User: The target is a DSBA-like thioredoxin domain-containing protein from Actinomycetes.

Target sequence: MQSTGSKTAGTTQLTYVFDAYCGWCFGFGPALTEFVRQNADSIDLSVVSGGLFTGDRVAPMSSAPYLKSANATIAAQTGAIFGDGYSQLVSDGRFVMDSTDAAIGLAALRTQDPTRALDIAKAMQTAFYRDGRSLSDPETYRAIAKSLGLDPSAAVSSLFTADSKDAARADFVRARRLGATSFPTLLFHGSDGSVVKFGSPTSTAADLTRDLKTCVRAYAVA

Starting minibinder: MTEKELKKEFSKETDKVIEYLVKDKGIDLEGEFDQDIFFEVMEPLTEYLEENKLSEEAKDFLYAFIYNLMTENSEVKLEGKEEFADEFLKK

Predicted complex (target, then binder):
């Protein structure tokens, strides 16, 4: 026995890099969810915040007048349903999309159960893109935690910890080091250390499963 | 109006916007999608549309046109998935 690695034996390691304020990620969510469900016994998925609206990009929605057009394109190509609450935010224009706040939110909830990270990401995007709820508001995370059977009080208190803020920044660094220059990005980790992007924002669960099998065959022999 | 009718109605404005982005700003509208490049395009596009006092209908159309052009050119797909597998399995 030559190696005692940190990898989980017998499962394929995947990383999903997304941003809570990425409309393509919202449109991709159902296909990814079904893909993970169908392959749950064979994959181990990490969810990482990529940092779309950070630094100077943090501004009111009115500074991004392309949002209406972008959302229409995404809806047409993925079937995503942007809800009335969200559409009202777009029309008003004063809401600020801060991806650092959302990354802290994911980090805070993810520590309660890392296996629920994708469910948390989906709940965050539903809260924003369906209901128009702020991902900078602690009450949004209280509600998400309650809906997922997590501890709502711990969720809120974790938002304000150095650990959650550090984990959010670490997500941004990791996304960049993995080469995720757009969102959503789905990455396969080969046993030889290779990192391979597969799928696209419009892939079906069947497409993703086919792509995964191709990656496994190509990288099964180290 | 249909997308085809809008393209015809705003064809002059479309040509001017593309010329501005490509010639004046040096932007490669045919490159792969990158979130950083996306913002590099959308900022000057917004400035151009506001400065030239286009109607709201024209601005909505031009945003959609440029956005679709960028996403169509930059959509990441595993084209030739059989090709991908064949290349790695040809050993």
């Amino acid at each position: 026995m030559q190696s005692t690695g940190s990898k989980t034996a017998g499962t394929t390691q995947l990383t999903y890099v997304f941003d809570a304020y990425c409309g393509w990620c919202f449109g991709f969510g159902p296909a990814l969810t079904e893909f993970v469900r169908q392959n749950a016994d064979s994959i181990d998925l990490s969810v990482v915040s990529g940092g779309l609206f950070t630094g100077d990009r943090v501004a009111p929605m009115s500074s991004a007048p392309y949002l209406k057009s972008a959302n229409a394109t995404i809806a047409a190509q993925t079937g995503a349903i942007f809800g009335d609450g969200y559409s009202q935010l777009v029309s008003d224009g004063r809401f600020v999309m801060d991806s650092t706040d959302a990354a802290i939110g994911l980090a805070a909830l993810r520590t309660q159960d890392p296996t629920r990270a994708l469910d948390i990401a989906k709940a965050m995007q539903t809260a924003f893109y369906r209901d128009g709820r702020s991902l900078s508001d602690p009450e949004t995370y209280r509600a998400i935690a309650k809906s997922l059977g997590l501890d709502p009080s711990a969720a809120v208190s974790s938002l304000f910890t150095a650990d959650s803020k550090d984990a959010a920044r670490a997500d941004f660094v990791r996304a960049r080091r993995l080469g995720a220059t757009s969102f959503p990005t789905l990455l396969f980790h080969g046993s030889d250390g290779s990192v391979v992007k597969f799928g696209s924002p419009t892939s079906t669960a069947a497409d993703l499963t086919r792509d995964l099998k191709t990656c496994v065959r190509a990288y099964a022999v180290a | 109006m249909t997308e085809k009718e809008l393209k015809k109605e705003f064809s002059k404005e479309t040509d001017k916007v593309i010329e501005y982005l490509v010639k004046d700003k040096g932007i490669d509208l045919e490159g792969e999608f990158d979130q950083d490049i996306f913002f590099e395009v959308m900022e000057p596009l917004t400035e151009y549309l506001e400065e030239n006092k286009l109607s709201e209908e024209a601005k909505d159309f031009l945003y959609a046109f440029i956005y679709n052009l960028m996403t169509e050119n930059s959509e990441v797909k595993l084209e030739g998935k059989e090709e991908f597998a064949d290349e790695f399995l040809k050993k």

All structures and binding outcomes here are computed predictions, not measurements.

The first step is F39L. Binder Phe39, in helix 2, rests against target Leu52, Phe53 and Arg57. Is predicted binding tighter or looser afterward?

Model: Looser. The variant has no reliable bound position, so its contacts are unknown. Leucine is still hydrophobic, but it probably cannot cover this patch as the broad phenyl ring does.

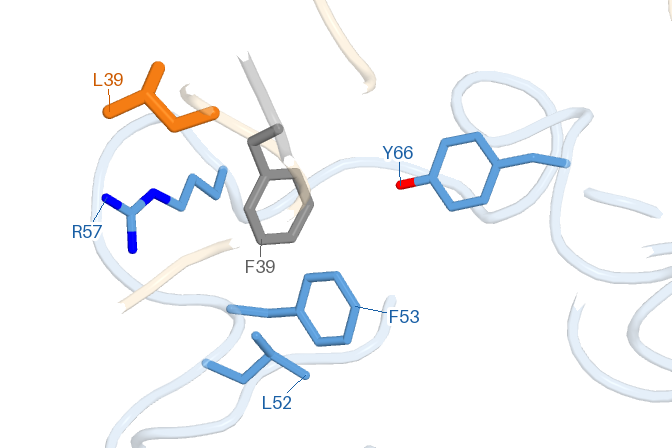
F39L beside target Leu52, Phe53, Arg57 and Tyr66, with the old side chain gray, the new one orange and target residues blue. Each close-up shows one of several predicted models, with close polar atoms joined by dashes; the description keeps to bonds found in a majority of the models.

User: Binder Asp36, also in helix 2, forms a salt bridge with target Arg57. Would D36N be expected to make binding worse or better?

Model: Worse. No dependable arrangement of the complex emerges. Asparagine keeps roughly the shape of aspartate without its charge, which suggests that attraction to the arginine matters.

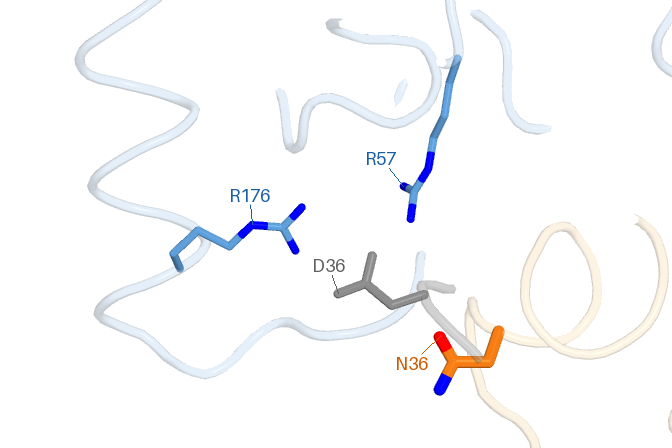
D36N laid onto the earlier pose, with target Arg57 and Arg176.

User: Binder Asp34, in a loop, just grazes target Thr181. Is the D34E variant predicted to bind worse than the best design so far?

Model: Yes, worse, and its placement is uncertain. The charge is preserved, so the extra length may be awkward, but such a faint contact does not explain the loss.

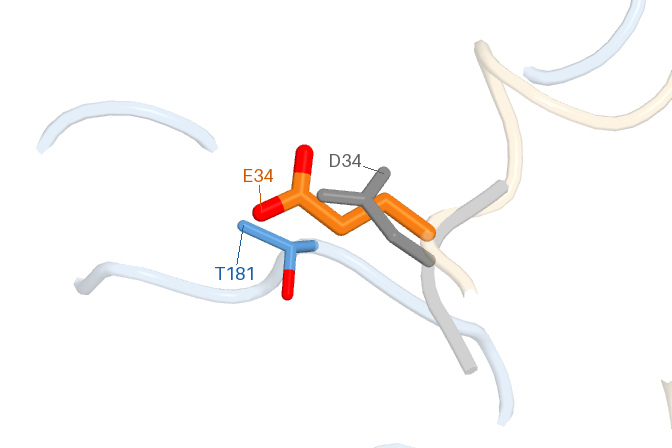
D34E laid onto the earlier pose, beside target Thr181.

User: Next come D60S and Y63F in helix 3. Binder Asp60 makes a salt bridge with target Lys68 and a backbone hydrogen bond with target Ser69, while binder Tyr63 lies against target Pro65 and Tyr66. Tighter or looser in the prediction?

Model: Looser, with no trustworthy view of the new contacts. Losing the aspartate's charge or the tyrosine's hydroxyl could be responsible, and this pair cannot separate them.

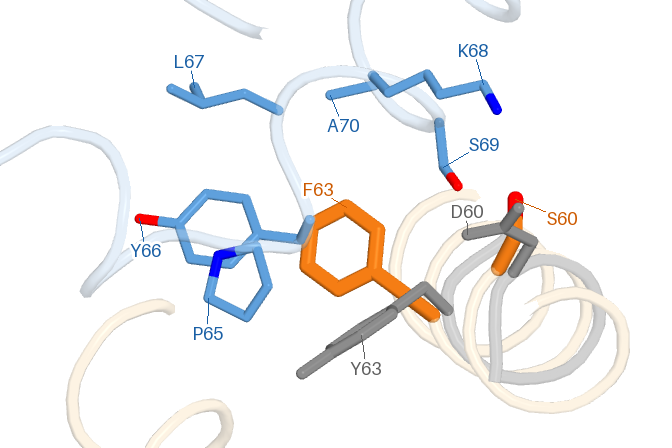
Y63F and D60S laid onto the earlier pose, along target Pro65 through Ala70.

User: Binder Met42 touches target Tyr66. Would M42F, together with D60T at the aspartate that pairs with target Lys68, make modelled binding worse or better?

Model: Worse. The binder cannot be placed with confidence. Threonine cannot keep the salt bridge, and a rigid ring may fit less readily than flexible methionine. Either could contribute.

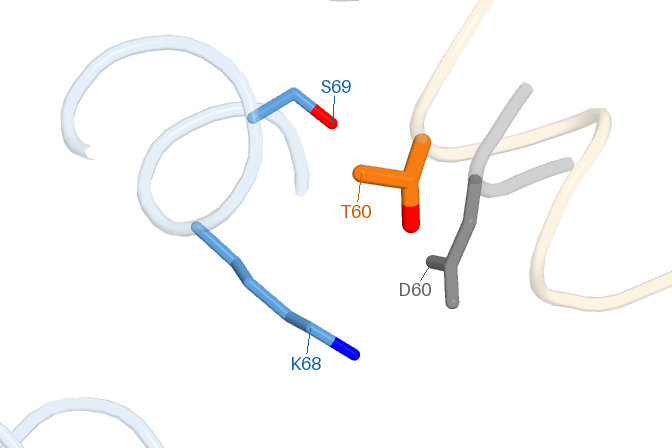
D60T laid onto the earlier pose, near target Lys68 and Ser69.

User: Binder Glu75 brushes target Thr202, and binder Phe88, in helix 4, meets target Ala218 and Tyr219. Is E75D with F88V predicted to be worse than the best design so far?

Model: No, it is about equivalent, so the starting design stays. The binder shifts, and neither new residue keeps a steady target contact. The packing of binder Phe88 therefore seems dispensable.

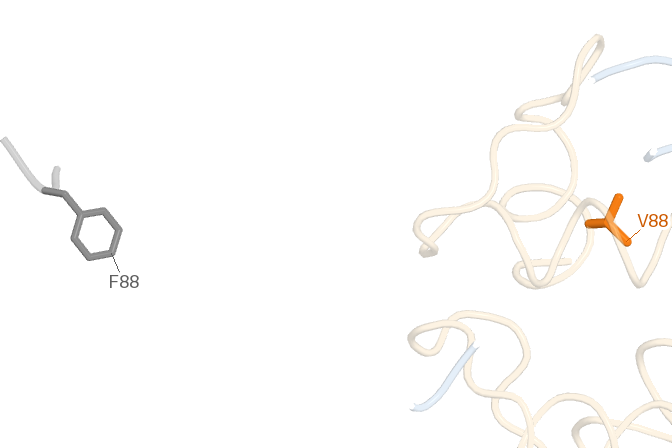
F88V, with the old binder laid onto the new pose and no target residue close enough to draw.

User: Binder Asp60 engages target Lys68 and Ser69, and binder Ala64 lightly touches that same serine. Is computed binding tighter or looser after D60L and A64I?

Model: Looser, and the bound geometry is unresolved. Leucine removes a charged partner for the lysine, while isoleucine may crowd the serine. Neither effect is isolated.

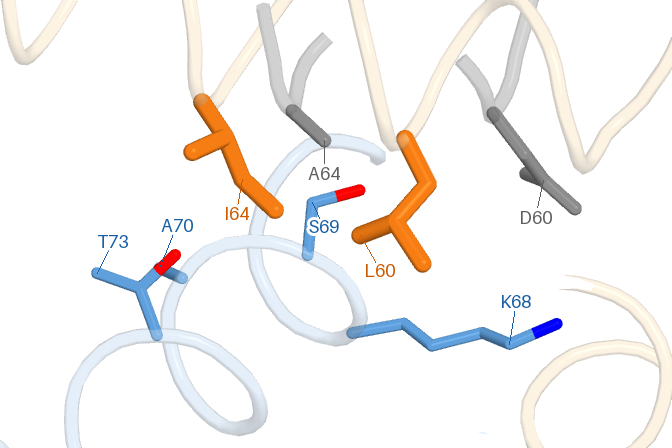
D60L and A64I laid onto the earlier pose, with target Lys68, Ser69, Ala70 and Thr73.

User: Binder Phe39 covers target Leu52, Phe53 and Arg57, and binder Asn68, in helix 3, hydrogen-bonds to target Thr73. Would F39H with N68D make predicted binding worse or better?

Model: Worse, without a clear docking position. Histidine is smaller and more polar than phenylalanine, which may suit the patch poorly. Aspartate adds a charge and lacks the amide's hydrogen-bond donor, so it could also be at fault.

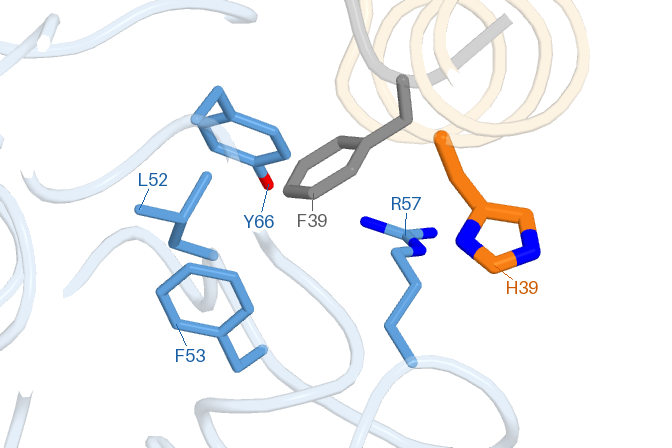
F39H among target Leu52, Phe53, Arg57 and Tyr66.

User: Binder Phe38 leans on target Tyr66. Binder Lys81, in helix 4, forms a salt bridge with target Asp211 but sits near the like charge of target Arg210. Is F38L with K81S expected to bind worse than the best design so far?

Model: Yes, worse. The new contacts cannot be read reliably. Serine would remove attraction and repulsion together, and leucine may reach the tyrosine less well, so the cause remains open.

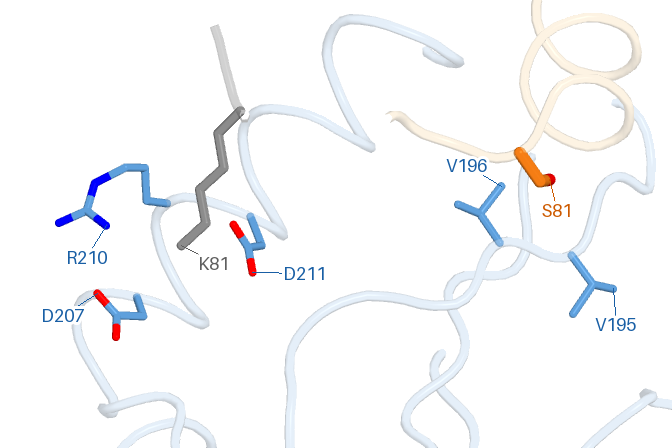
K81S laid onto the earlier pose, near target Asp207, Arg210 and Asp211.

User: Binder Tyr63 sits against target Pro65 and Tyr66, and binder Leu78, in a loop, skims target Lys197 and Gly199. Tighter or looser modelled binding after Y63K and L78F?

Model: Looser, with no convincing placement. Lysine is probably a poor replacement for an aromatic face against two rings, though the bulkier loop residue could also interfere.

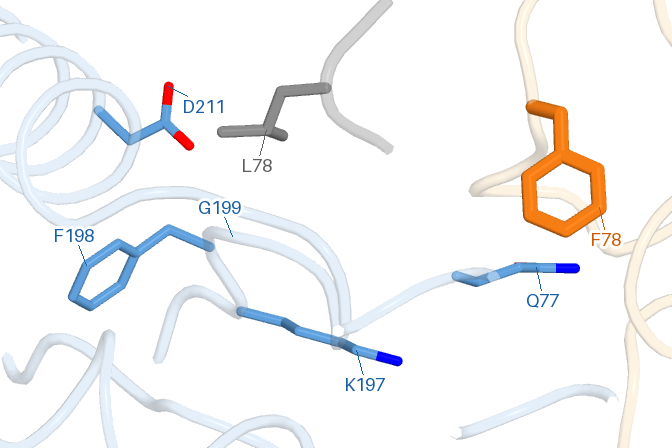
L78F laid onto the earlier pose, near target Gln77, Lys197, Phe198 and Gly199.

User: F39W and D60W replace the binder's ring on target Leu52, Phe53 and Arg57 and its charged partner for target Lys68. Would the prediction be worse or better?

Model: Worse. How this variant would sit is unclear. Tryptophan may be too large at binder position 39, and it cannot form the salt bridge at position 60. Their separate effects are unknown.

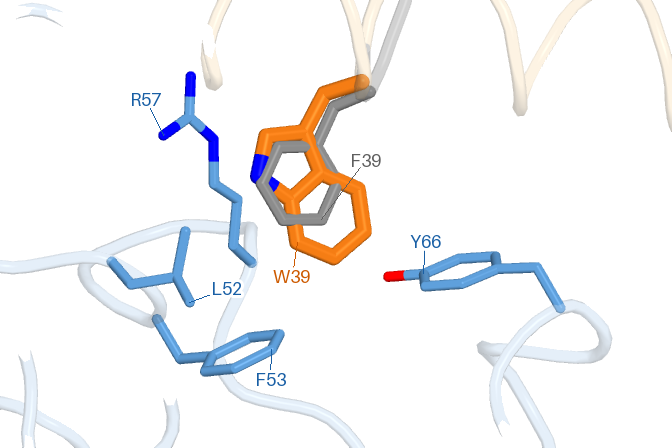
F39W beside target Leu52, Phe53, Arg57 and Tyr66.

User: Now Y63F comes with K81E. Binder Tyr63 contacts target Pro65 and Tyr66, and binder Lys81 pairs with target Asp211. Is predicted binding worse than for the best design so far?

Model: Yes, it is worse, and the complex is too uncertain to assign contacts. Glutamate might repel target Asp211. Both variants containing Y63F fare worse, which hints that the hydroxyl is useful, but neither tests it alone.

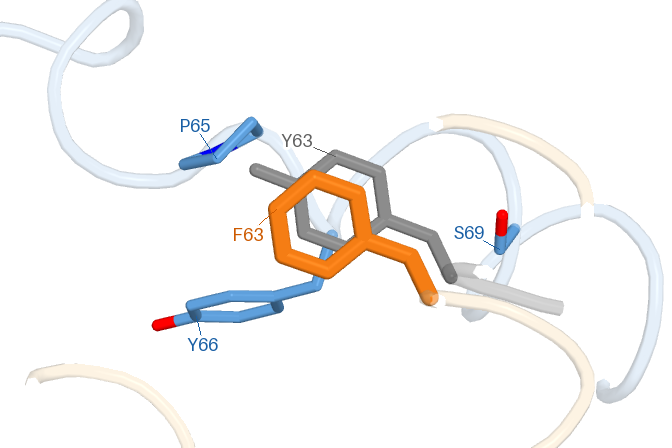
Y63F with target Pro65, Tyr66 and Ser69.

User: Binder Val76, in a loop, and Leu89, in helix 4, have no lasting contact with the target. Is binding computed to be tighter or looser after V76I and L89V?

Model: Neither, really. The binder's position shifts, but the new residues also make no consistent contact, which may be why these mild substitutions matter little. The starting design remains the best design so far.

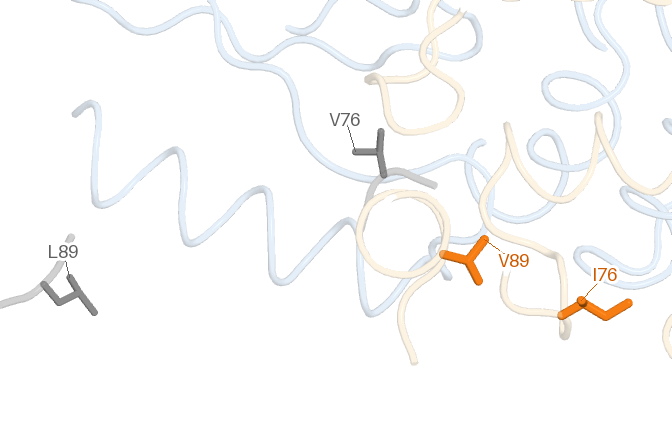
V76I and L89V, with the old binder laid onto the new pose and no target residue close enough to draw.

User: Binder Val17, in helix 1, has no steady target contact either. Would V17A make expected binding worse or better?

Model: Far better, and this becomes the best design so far. Binder Ala17 does not engage the target, but the binder repositions. Its Asp34 now packs against target Thr181, its Glu72 forms a salt bridge with target Lys197, and its Asn73 hydrogen-bonds to target Ser200. Binder Phe33 loses contact with target Ser182.

The smaller side chain may let the helices settle differently and present the loops more favorably, although the contacts do not establish that mechanism.

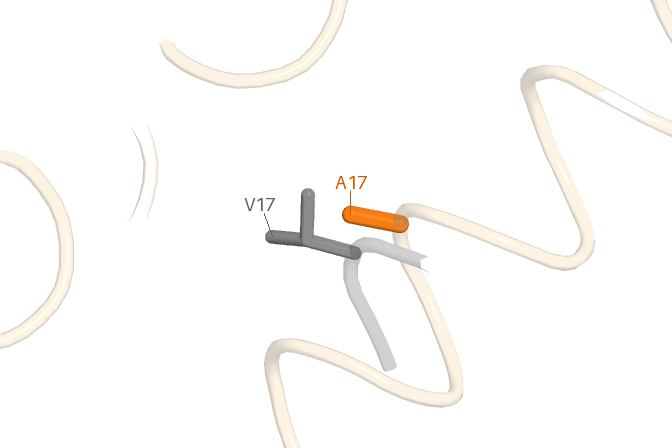
V17A, with no target residue close enough to draw.

User: With V17A kept, the next step adds A58I and Y67F in helix 3. Binder Ala58 has no stable target contact, while binder Tyr67 hydrogen-bonds to target Trp24 and rests on target Ala70 and Thr73. Tighter or looser in the prediction?

Model: Much tighter, so both substitutions are carried forward. Binder Phe67 gives up the hydrogen bond but packs against target Trp24 and Ile74 as well as Ala70 and Thr73. Binder Asp60 also picks up the salt bridge with target Lys68 that appears in the starting design.

This largely nonpolar patch plausibly prefers a ring without a hydroxyl, which is costly to bury. Binder Ile58 makes no steady target contact but might help through the fold, so neither substitution earns the credit alone.

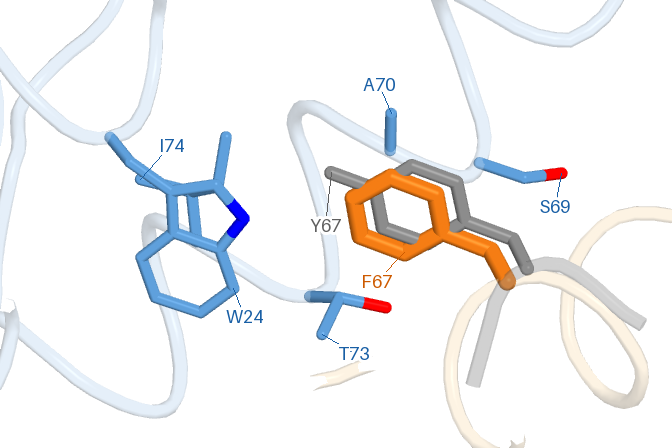
Y67F among target Trp24, Ser69, Ala70, Thr73 and Ile74.

User: In that design's helix 2, Phe38 touches target Tyr66 and Thr46 touches target Pro65. Is F38L with T46S predicted to bind worse than the best design so far?

Model: Yes, far worse, and neither is kept. Binder Ser46 still meets target Pro65, but binder Leu38 has no steady hold on the target, and the bridge from binder Asp60 to target Lys68 disappears. Lost aromatic packing is a plausible cause, consistent with the earlier F38L pair, though neither step isolates it.

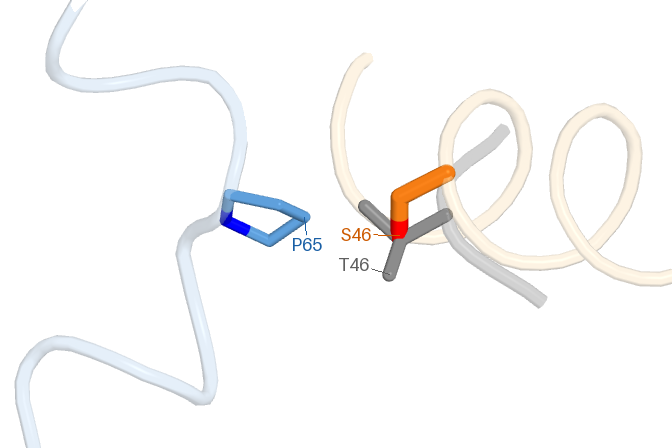
T46S beside target Pro65.

User: Which design is best overall, and what does this target want from a binder?

Model: The best carries V17A, A58I and Y67F. It is predicted to bind far better than the start, with a confidently modelled interface.

Final sequence: MTEKELKKEFSKETDKAIEYLVKDKGIDLEGEFDQDIFFEVMEPLTEYLEENKLSEEIKDFLYAFIFNLMTENSEVKLEGKEEFADEFLKK

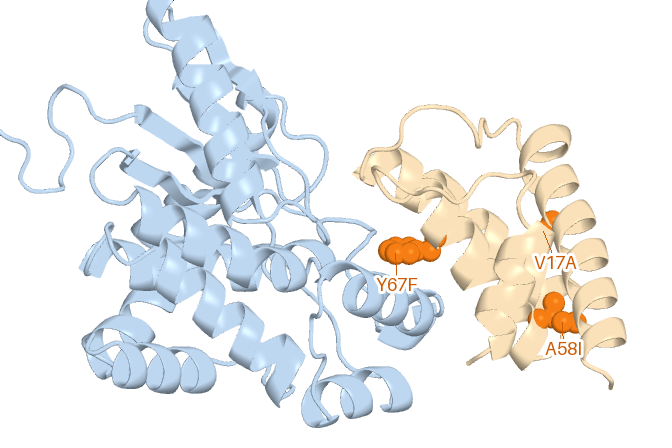
The whole final complex, with the target pale blue, the binder pale orange and side chains that differ from the start as orange spheres.

The predictions favor an aromatic face across binder helices 2 and 3. Phe39 covers target Leu52, Phe53 and Arg57. Binder Phe38 and Tyr63, supported by Met42 and Thr46, cover the patch formed by target Pro65 and Tyr66. Binder Phe67 fits against target Trp24, Ala70, Thr73 and Ile74, with binder Thr71 also on the tryptophan.

Around that face, they favor acidic side chains opposite the target's positive charges: binder Asp36, Asp60 and Glu72 pair with target Arg57, Lys68 and Lys197, respectively. Binder Asn68 hydrogen-bonds to target Thr73, and binder Gln35 lies on target Leu52 and Phe183 while bonding backbone to backbone with target Thr181. Away from the interface, alanine is favored over valine at binder position 17.

The clearest things to avoid in the binder are leucine in place of the ring at 39, a neutral amide at 36 and a longer acid at 34. Replacing its Phe38, Asp60 or Tyr63 also looks unfavorable, though those predictions come only from paired substitutions.